Substitutions in a minibinder against a Frankia protein

The target was the pyridoxamine 5'-phosphate oxidase putative domain-containing protein from Frankia.

Target sequence: MQRREQTMSAERRRRIAMDAEQLSAFLDGSAEMVVAYVNADGWPVGALAGAERHGEEITVAFVDPSGAAAEVGVGDAVCCVAEEGASYDEIRGAIVRGEVTTVATAAGRHRWTVRERNISSFDFAALADPGPGGAG

Starting binder sequence: MISRSIKLWLLIKTVSKLAKEGKKPKKPFVNVDEDEIKEVMEEMKNNPAFRKAAKLLDDLFDDFFN

Modelled complex:
């Protein structure tokens, strides 16, 4: 019985995940993402960043008035989260775990590249309209 | 407007998932004003559609981060 519950949860996650083509188009079109990471002092921090994807890397850009992001370095783990939706029923998004590959910082402005390592996605429209069976 | 509110909610949730159990981070939002955080929290209080979406996102984030 416990395995059946895990199977249904895993099945639900697969049903609402974007396929590879949808996910690629979604990420390529995402111009803003949440960026979050754990800084050198062990504190989690997050920012809203402009984003541009190229291949398997995402360039993020944001301002950092506090200076907390200055403690990120090449090789650090970061999480980037993209979403879009016209209504609360139709949100889709992707959660990207990656590593920083370049850092450029000047005058409190940051521009990082993040190499993608793990991506999970979701599309709530698949829950709200699972569609009729294929009896047609 | 919907996209920004959801992005801010995701910012809050992602940072919270990176925090160690039982700790609340100090100054975790690098470039988001406290007024914007307040507006998202007010929308959570006042908008049933937002609450429904936020709960679904919470469930997905719990699964994704463990």
């Amino acid at each position: 019985m416990q395995r059946r519950e895990q199977t249904m949860s895993a099945e639900r996650r697969r049903r609402i995940a974007m396929d590879a083509e949808q996910l690629s188009a979604f990420l390529d079109g995402s111009a803003e993402m949440v960026v979050a990471y754990v800084n050198a002092d062990g504190w989690p921090v997050g920012a809203l960043a402009g984003a541009e994807r190229h291949g398997e890397e995402i360039t993020v850009a944001f301002v950092d008035p506090s200076g907390a992001a200055a403690e990120v370095g090449v090789g650090d783990a970061v999480c980037c989260v993209a979403e879009e939706g016209a209504s609360y029923d139709e949100i889709r998004g992707a959660i990207v775990r990656g590593e920083v590959t370049t850092v450029a910082t000047a005058a409190g402005r940051h521009r990082w590249t993040v190499r993608e390592r793990n991506i999970s996605s979701f599309d709530f429209a698949a829950l709200a309209d699972p569609g009729p069976g294929g009896a047609g | 407007m919907i996209s920004r509110s959801i992005k801010l909610w995701l910012l809050i949730k992602t940072v919270s998932k990176l925090a160690k159990e039982g700790k609340k981070p100090k100054k975790p939002f690098v470039n988001v004003d406290e007024d914007e955080i307040k507006e998202v929290m007010e929308e959570m209080k006042n908008n049933p559609a937002f609450r429904k979406a936020a709960k679904l996102l919470d469930d997905l984030f719990d699964d994704f981060f463990n």

All structures described here, and every gain, loss or lack of change, were estimated by computation rather than measured.

(1) The starting binder was the first reference, the best design so far, from which each mutant was made and against which it was judged. The first mutant changed isoleucine 6 to asparagine and leucine 60 to tryptophan. Ile6 had touched target Glu83, Tyr88 and Ile91, and Leu60 target Ile16, Phe122 and Phe124. The pair was predicted to be harmless, and the reference stood. Asn6 kept its neighbours and hydrogen-bonded to Glu83, while Trp60 lay against target Ile95, Ser120, Ser121 and Phe122. The new contacts may have balanced those lost.

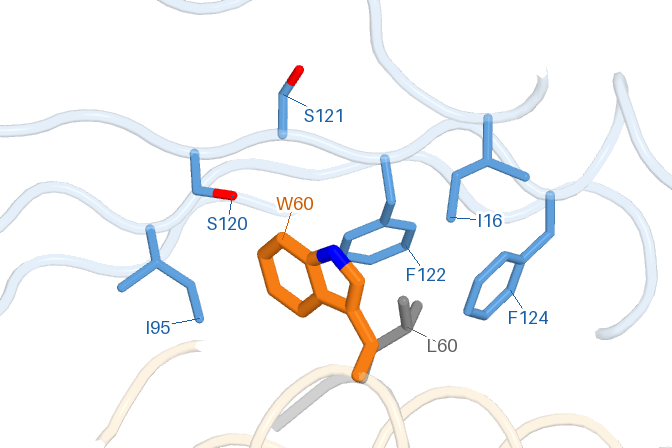
Binder leucine 60 to tryptophan, with the old side chain gray, the new one orange, and target residues including Ile16, Ile95, Phe122 and Phe124 blue. Here and below, any dashes link polar atoms that lie close in one sampled model; some don't hold up in repeat predictions, and the text doesn't count them.

(2) Leucine 8 to phenylalanine was combined with phenylalanine 50 to isoleucine, replacing residues that rested on target Leu48 and Tyr88, respectively. This was expected to hurt greatly, and neither substitution was kept. The binder could not be placed reliably, so no contacts were available to explain the loss.

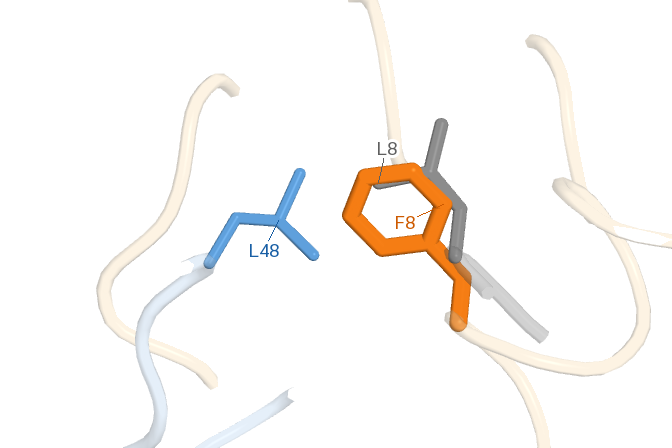
Binder leucine 8 to phenylalanine, beside target Leu48.

(3) In the binder's third helix, alanine 53 to glutamate accompanied leucine 60 to histidine. Ala53 had met target Tyr88, and Leu60 target Ile16, Phe122 and Phe124. Predicted to be very harmful, the pair was discarded. No dependable complex emerged, though polar groups plausibly suited these largely hydrophobic surfaces poorly.

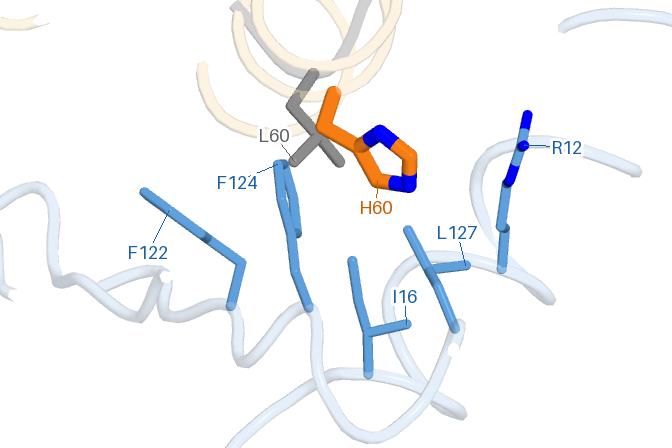
Binder leucine 60 to histidine, near target Ile16, Phe122 and Phe124.

(4) Proline 28 to tyrosine altered a binder loop residue whose backbone hydrogen-bonded to that of target Gly46. The substitution was predicted to be neutral and was not retained. Tyr28 made the same bond, suggesting that the main chain mattered more here than the side chain.

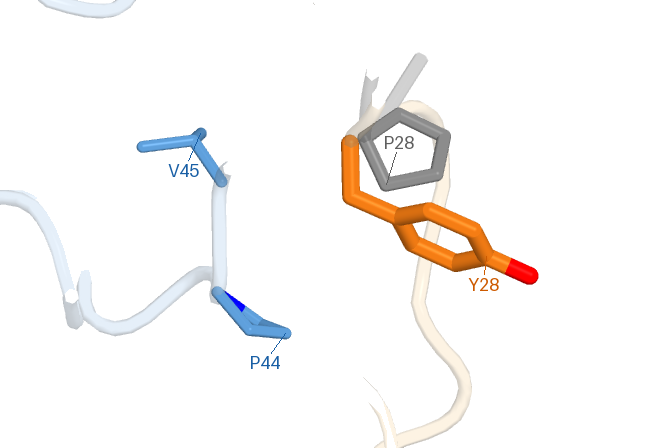
Binder proline 28 to tyrosine, with target Pro44 and Val45.

(5) This mutant carried leucine 56 to isoleucine and phenylalanine 65 to serine. The original residues lay against target Phe124 and Cys79, respectively. The combination was expected to hurt and was dropped. Its placement on the target was uncertain. Losing an aromatic ring or putting a beta-branched residue in a helix could each have contributed.

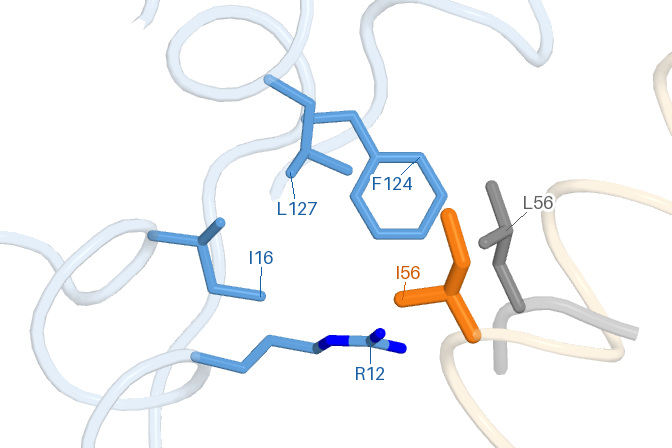
Binder leucine 56 to isoleucine, near target Arg12, Ile16, Phe124 and Leu127.

(6) Threonine 14 to alanine came with alanine 49 to glutamate. Thr14 had contacted target Ala36 and Cys79, and Ala49 target Tyr88. The pair was predicted to be helpful, and this mutant became the reference. Ala14 only grazed Ala36, Glu49 stayed on Tyr88, and binder Phe64 additionally reached target Asn118 and Ile119. Alanine may have favoured the first helix while removing a hydroxyl from a nonpolar patch, but neither substitution was tested alone.

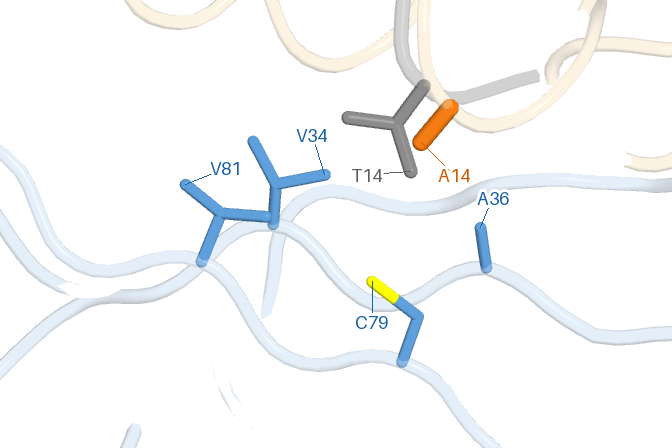
Binder threonine 14 to alanine, with target Val34, Ala36, Cys79 and Val81.

(7) Valine 30 to serine replaced a loop residue that touched target Gly46, Phe62, Asp64 and Ala69 and shared a backbone hydrogen bond with Gly46. It was expected to make little difference and was not adopted. Ser30 preserved that bond and added others to target Tyr37 and Asp64, which perhaps compensated for its reduced packing.

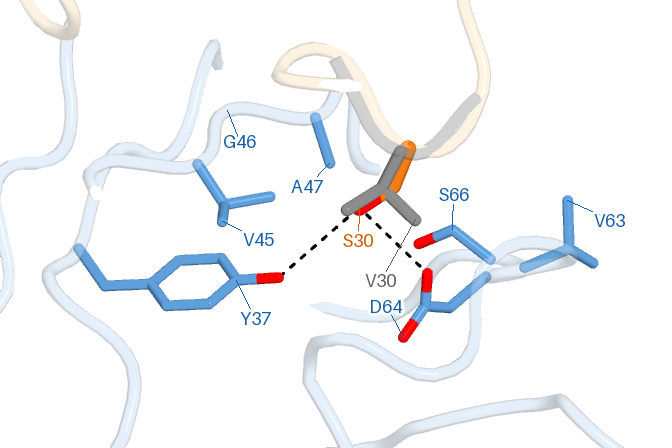
Binder valine 30 to serine, near target Tyr37, Gly46 and Asp64.

(8) Leucine 18 to valine shortened a side chain lying on target Ala36, Tyr37 and Val38. The change was predicted to be harmless, leaving the reference in place. Val18 reached the same residues, apparently well enough. Nearby, backbone bonding to target Gly46 passed from binder Pro28 and Val30 to Phe29.

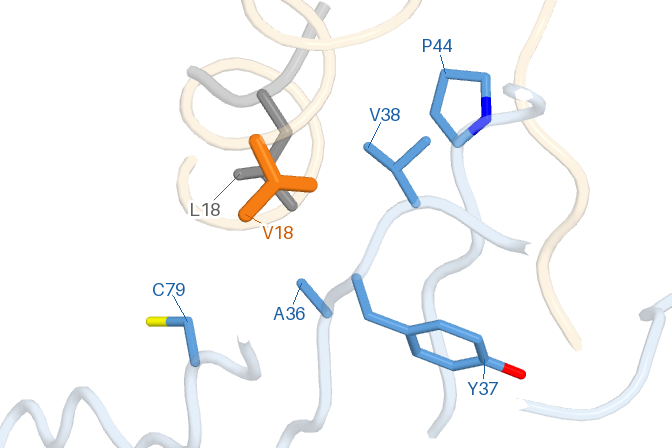
Binder leucine 18 to valine, beside target Ala36, Tyr37 and Val38.

(9) Leucine 8 to phenylalanine was paired with asparagine 47 to aspartate. In the reference, these residues only brushed target Leu48 and Tyr88, respectively. The pair was expected to hurt severely and was rejected. Phe8 found no stable partner, Asp47 remained marginal, and binder Ser3 lost its hydrogen bond to target Glu83. Both mutants containing Phe8 fared badly, casting suspicion on the bulky ring without isolating its effect.

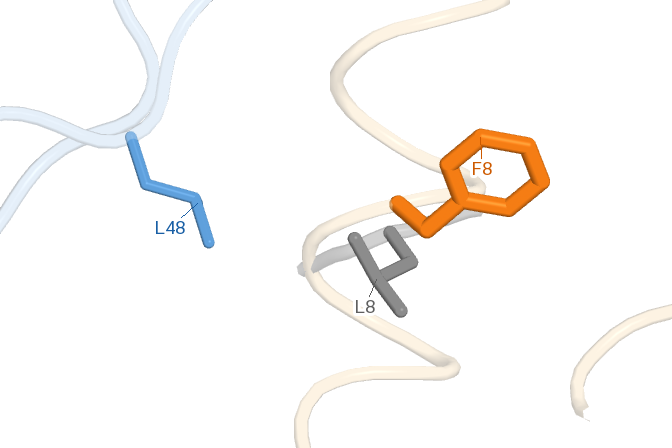
Binder leucine 8 to phenylalanine, shown with target Leu48.

(10) Alanine 19 to glycine and lysine 24 to arginine both fell in the loop after the binder's first helix. Ala19 had rested on target Pro44, while Lys24 skimmed target Trp43. Together they were expected to help, and both were carried forward. Gly19 scarcely met Pro44 and Arg24 had no consistent contact, so local packing did not explain the gain. The loop may have settled differently, since binder Lys7 gained a salt bridge to target Glu32, and both Lys7 and binder Asn31 gained contact with target Leu48.

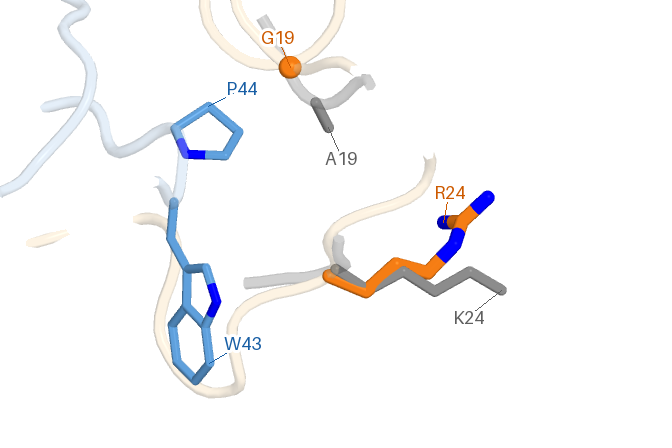
Binder alanine 19 to glycine and lysine 24 to arginine, with target Trp43 and Pro44.

(11) Isoleucine 6 to valine was joined by leucine 57 to phenylalanine. Ile6 had sat against target Glu83, Tyr88 and Ile91, and Leu57 against target Phe122 and Phe124. The predicted effect was neutral, so the reference remained. Val6 held the same partners, and Phe57 added target Ile91. Both sites seemed to tolerate a modest change in hydrophobic size.

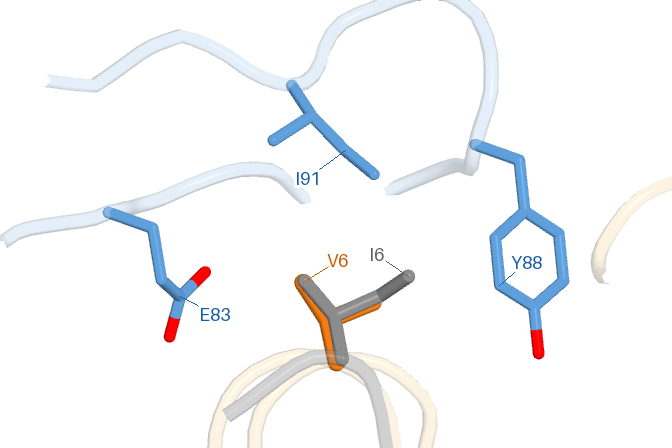
Binder isoleucine 6 to valine, near target Glu83, Tyr88 and Ile91.

(12) Leucine 18 to methionine changed a residue then touching target Ala36 and Tyr37. This single substitution was predicted to be helpful and gave a new reference. Met18 kept both contacts and extended to target Val38, Ala77 and Val78. Its longer, flexible, unbranched side chain probably fitted this hydrophobic strand surface better than leucine or valine did.

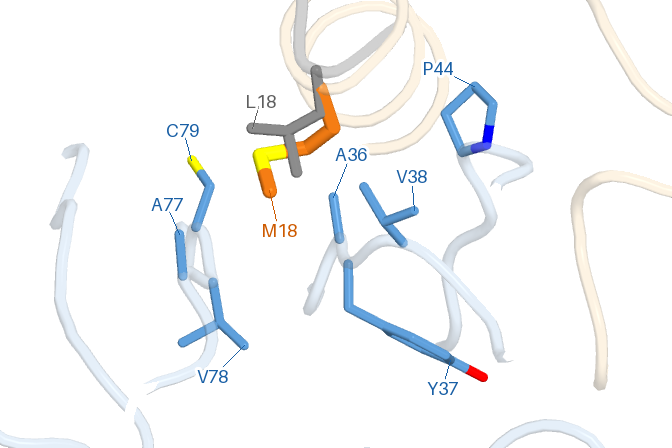
Binder leucine 18 to methionine, with target Ala36, Tyr37, Val38, Ala77 and Val78.

(13) Glycine 22 to valine was made alongside proline 28 to lysine. Gly22 had lacked a regular partner, and Pro28 had bonded to the backbone of target Gly46. Expected neither to help nor to hurt, the pair was set aside. Val22 met target Val38, while Lys28 touched target Trp43 and formed backbone bonds with Pro44 and Gly46. These gains may have been offset by binder Leu8 leaving target Leu48 and binder Asn31 leaving target Ala47.

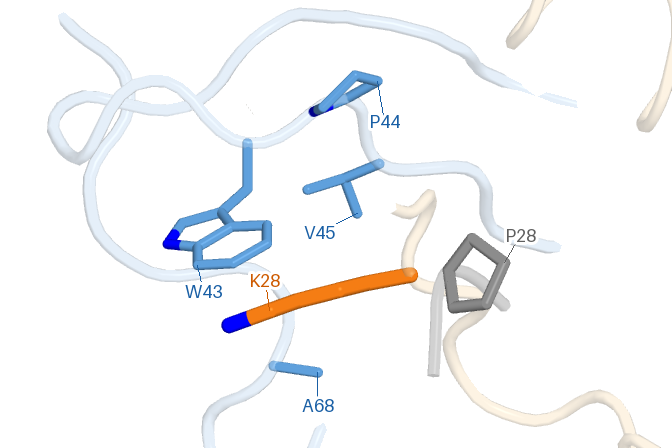
Binder proline 28 to lysine, beside target Trp43, Pro44, Val45 and Ala68.

(14) Lysine 27 to serine was coupled with valine 30 to alanine. Lys27 had no persistent contact, whereas Val30 touched target Val45, Ala47 and Asp64 and bonded to the Gly46 backbone. The combination was predicted to be harmful and was not kept. Ser27 remained unengaged, and Ala30 retained Gly46 and Asp64 but lost Val45 and Ala47. Thinner packing may have contributed, although serine had been tolerated at position 30 and the loss of Lys27 could also have mattered.

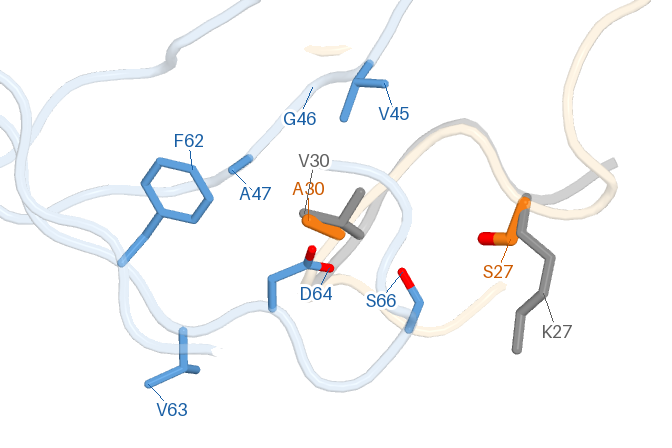
Binder valine 30 to alanine and lysine 27 to serine, near target Val45, Gly46, Ala47 and Asp64.

(15) Proline 28 to lysine was next combined with valine 30 to alanine. Both original residues bonded to the backbone of target Gly46, and Val30 also met target Val45, Ala47 and Asp64. This pairing was predicted to be harmless, and the reference was unchanged. Both bonds survived, Ala30 touched target Phe62 and Asp64, and Lys28 added target Trp43, Ala68 and a backbone bond to Pro44. Either Lys28 compensated for the smaller alanine, or Ser27 may have been the previous mutant's liability.

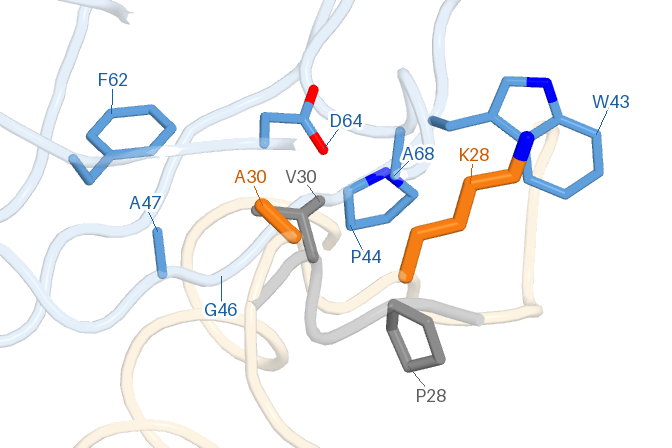
Binder valine 30 to alanine and proline 28 to lysine, with target Trp43, Pro44, Gly46, Phe62 and Asp64.

(16) Phenylalanine 50 to valine accompanied phenylalanine 64 to tryptophan. Phe50 had leaned on target Tyr88, and Phe64 on target Ile95, Arg97, Asn118, Ile119 and Ser120. The substitutions were expected to hurt greatly and were discarded. Val50 had no lasting contact, Trp64 retained only Arg97, and binder Ile6 also lost Tyr88. Valine may have been too short and tryptophan too large, but their effects could not be separated.

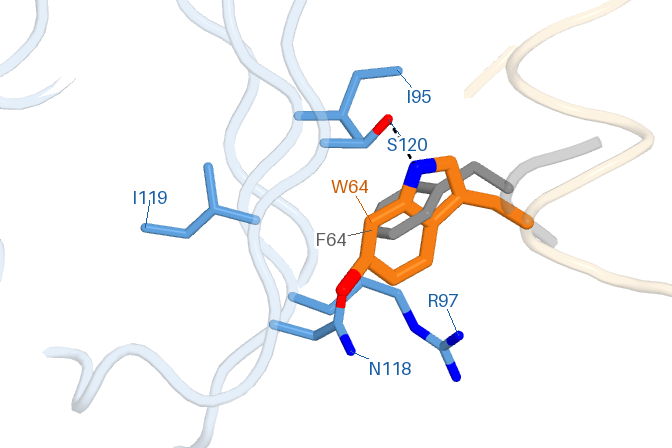
Binder phenylalanine 64 to tryptophan, near target Ile95, Arg97, Asn118, Ile119 and Ser120.

(17) Isoleucine 6 to tyrosine came with alanine 53 to tyrosine. Both original residues touched target Tyr88, and Ile6 also met target Glu83 and Ile91. The pair was predicted to be harmful, so the reference stood. Tyr6 exchanged Glu83 for target Phe124, while Tyr53 added target Asp89 and Phe124. Despite the added contacts, two large rings may have crowded the area around Tyr88.

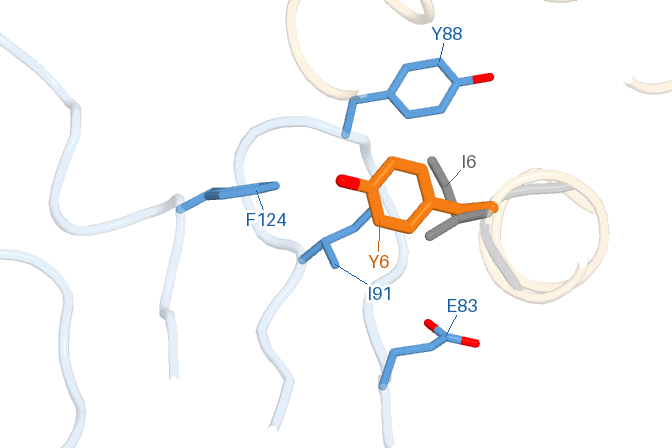
Binder isoleucine 6 to tyrosine, beside target Glu83, Tyr88, Ile91 and Phe124.

The best design overall was mutant 12, which was predicted to be far better than the start and had a confidently modelled interface. It carried threonine 14 to alanine, leucine 18 to methionine, alanine 19 to glycine, lysine 24 to arginine and alanine 49 to glutamate.

Final binder sequence: MISRSIKLWLLIKAVSKMGKEGKRPKKPFVNVDEDEIKEVMEEMKNNPEFRKAAKLLDDLFDDFFN

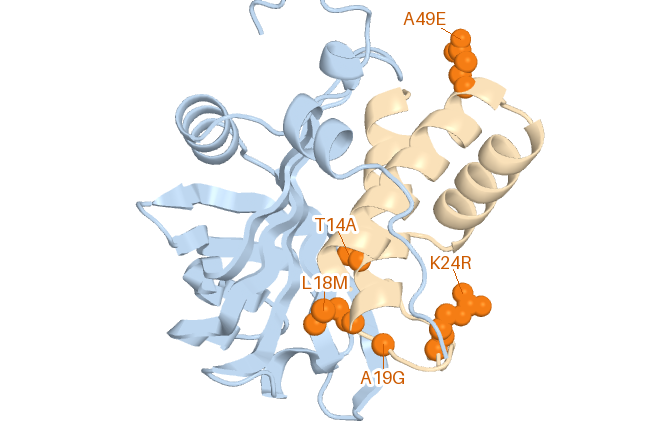
The final complex, with the target pale blue, the binder pale orange and the side chains that differ from the start as orange spheres.

Taken together, the predictions favoured a binder that laid two largely hydrophobic helical faces and a loop against this target. In the first helix, Leu10, Leu11 and Val15 covered target Val81, Val34 and Pro44, while Ser3 hydrogen-bonded to target Glu83 and Lys7 formed salt bridges with target Glu32 and Glu83. A long, flexible hydrophobic side chain at position 18, reaching target Ala77 and Val78, gave the only gain traced to a single substitution. Small residues at 14 and 19 were favoured in company with Glu49 and Arg24. The binder loop held target Gly46 through its backbone and accepted several side chains at 28 and 30.

In the third helix, the favoured arrangement put aromatic Phe50 and small Ala53 against target Tyr88, leucines 56, 57 and 60 against target Phe124, and phenylalanines 61, 64 and 65 over target Cys79, Val81, Ile95 and Arg97. Binder Asp63 paired with target Arg13. The predictions disfavoured mutants with phenylalanine at 8, smaller aliphatic residues at 50, tryptophan at 64, tyrosines at both 6 and 53, polar residues at both 53 and 60, Ile56 with Ser65, or Ser27 with Ala30. Each of these warnings came from a double mutant, so none was established for a single residue.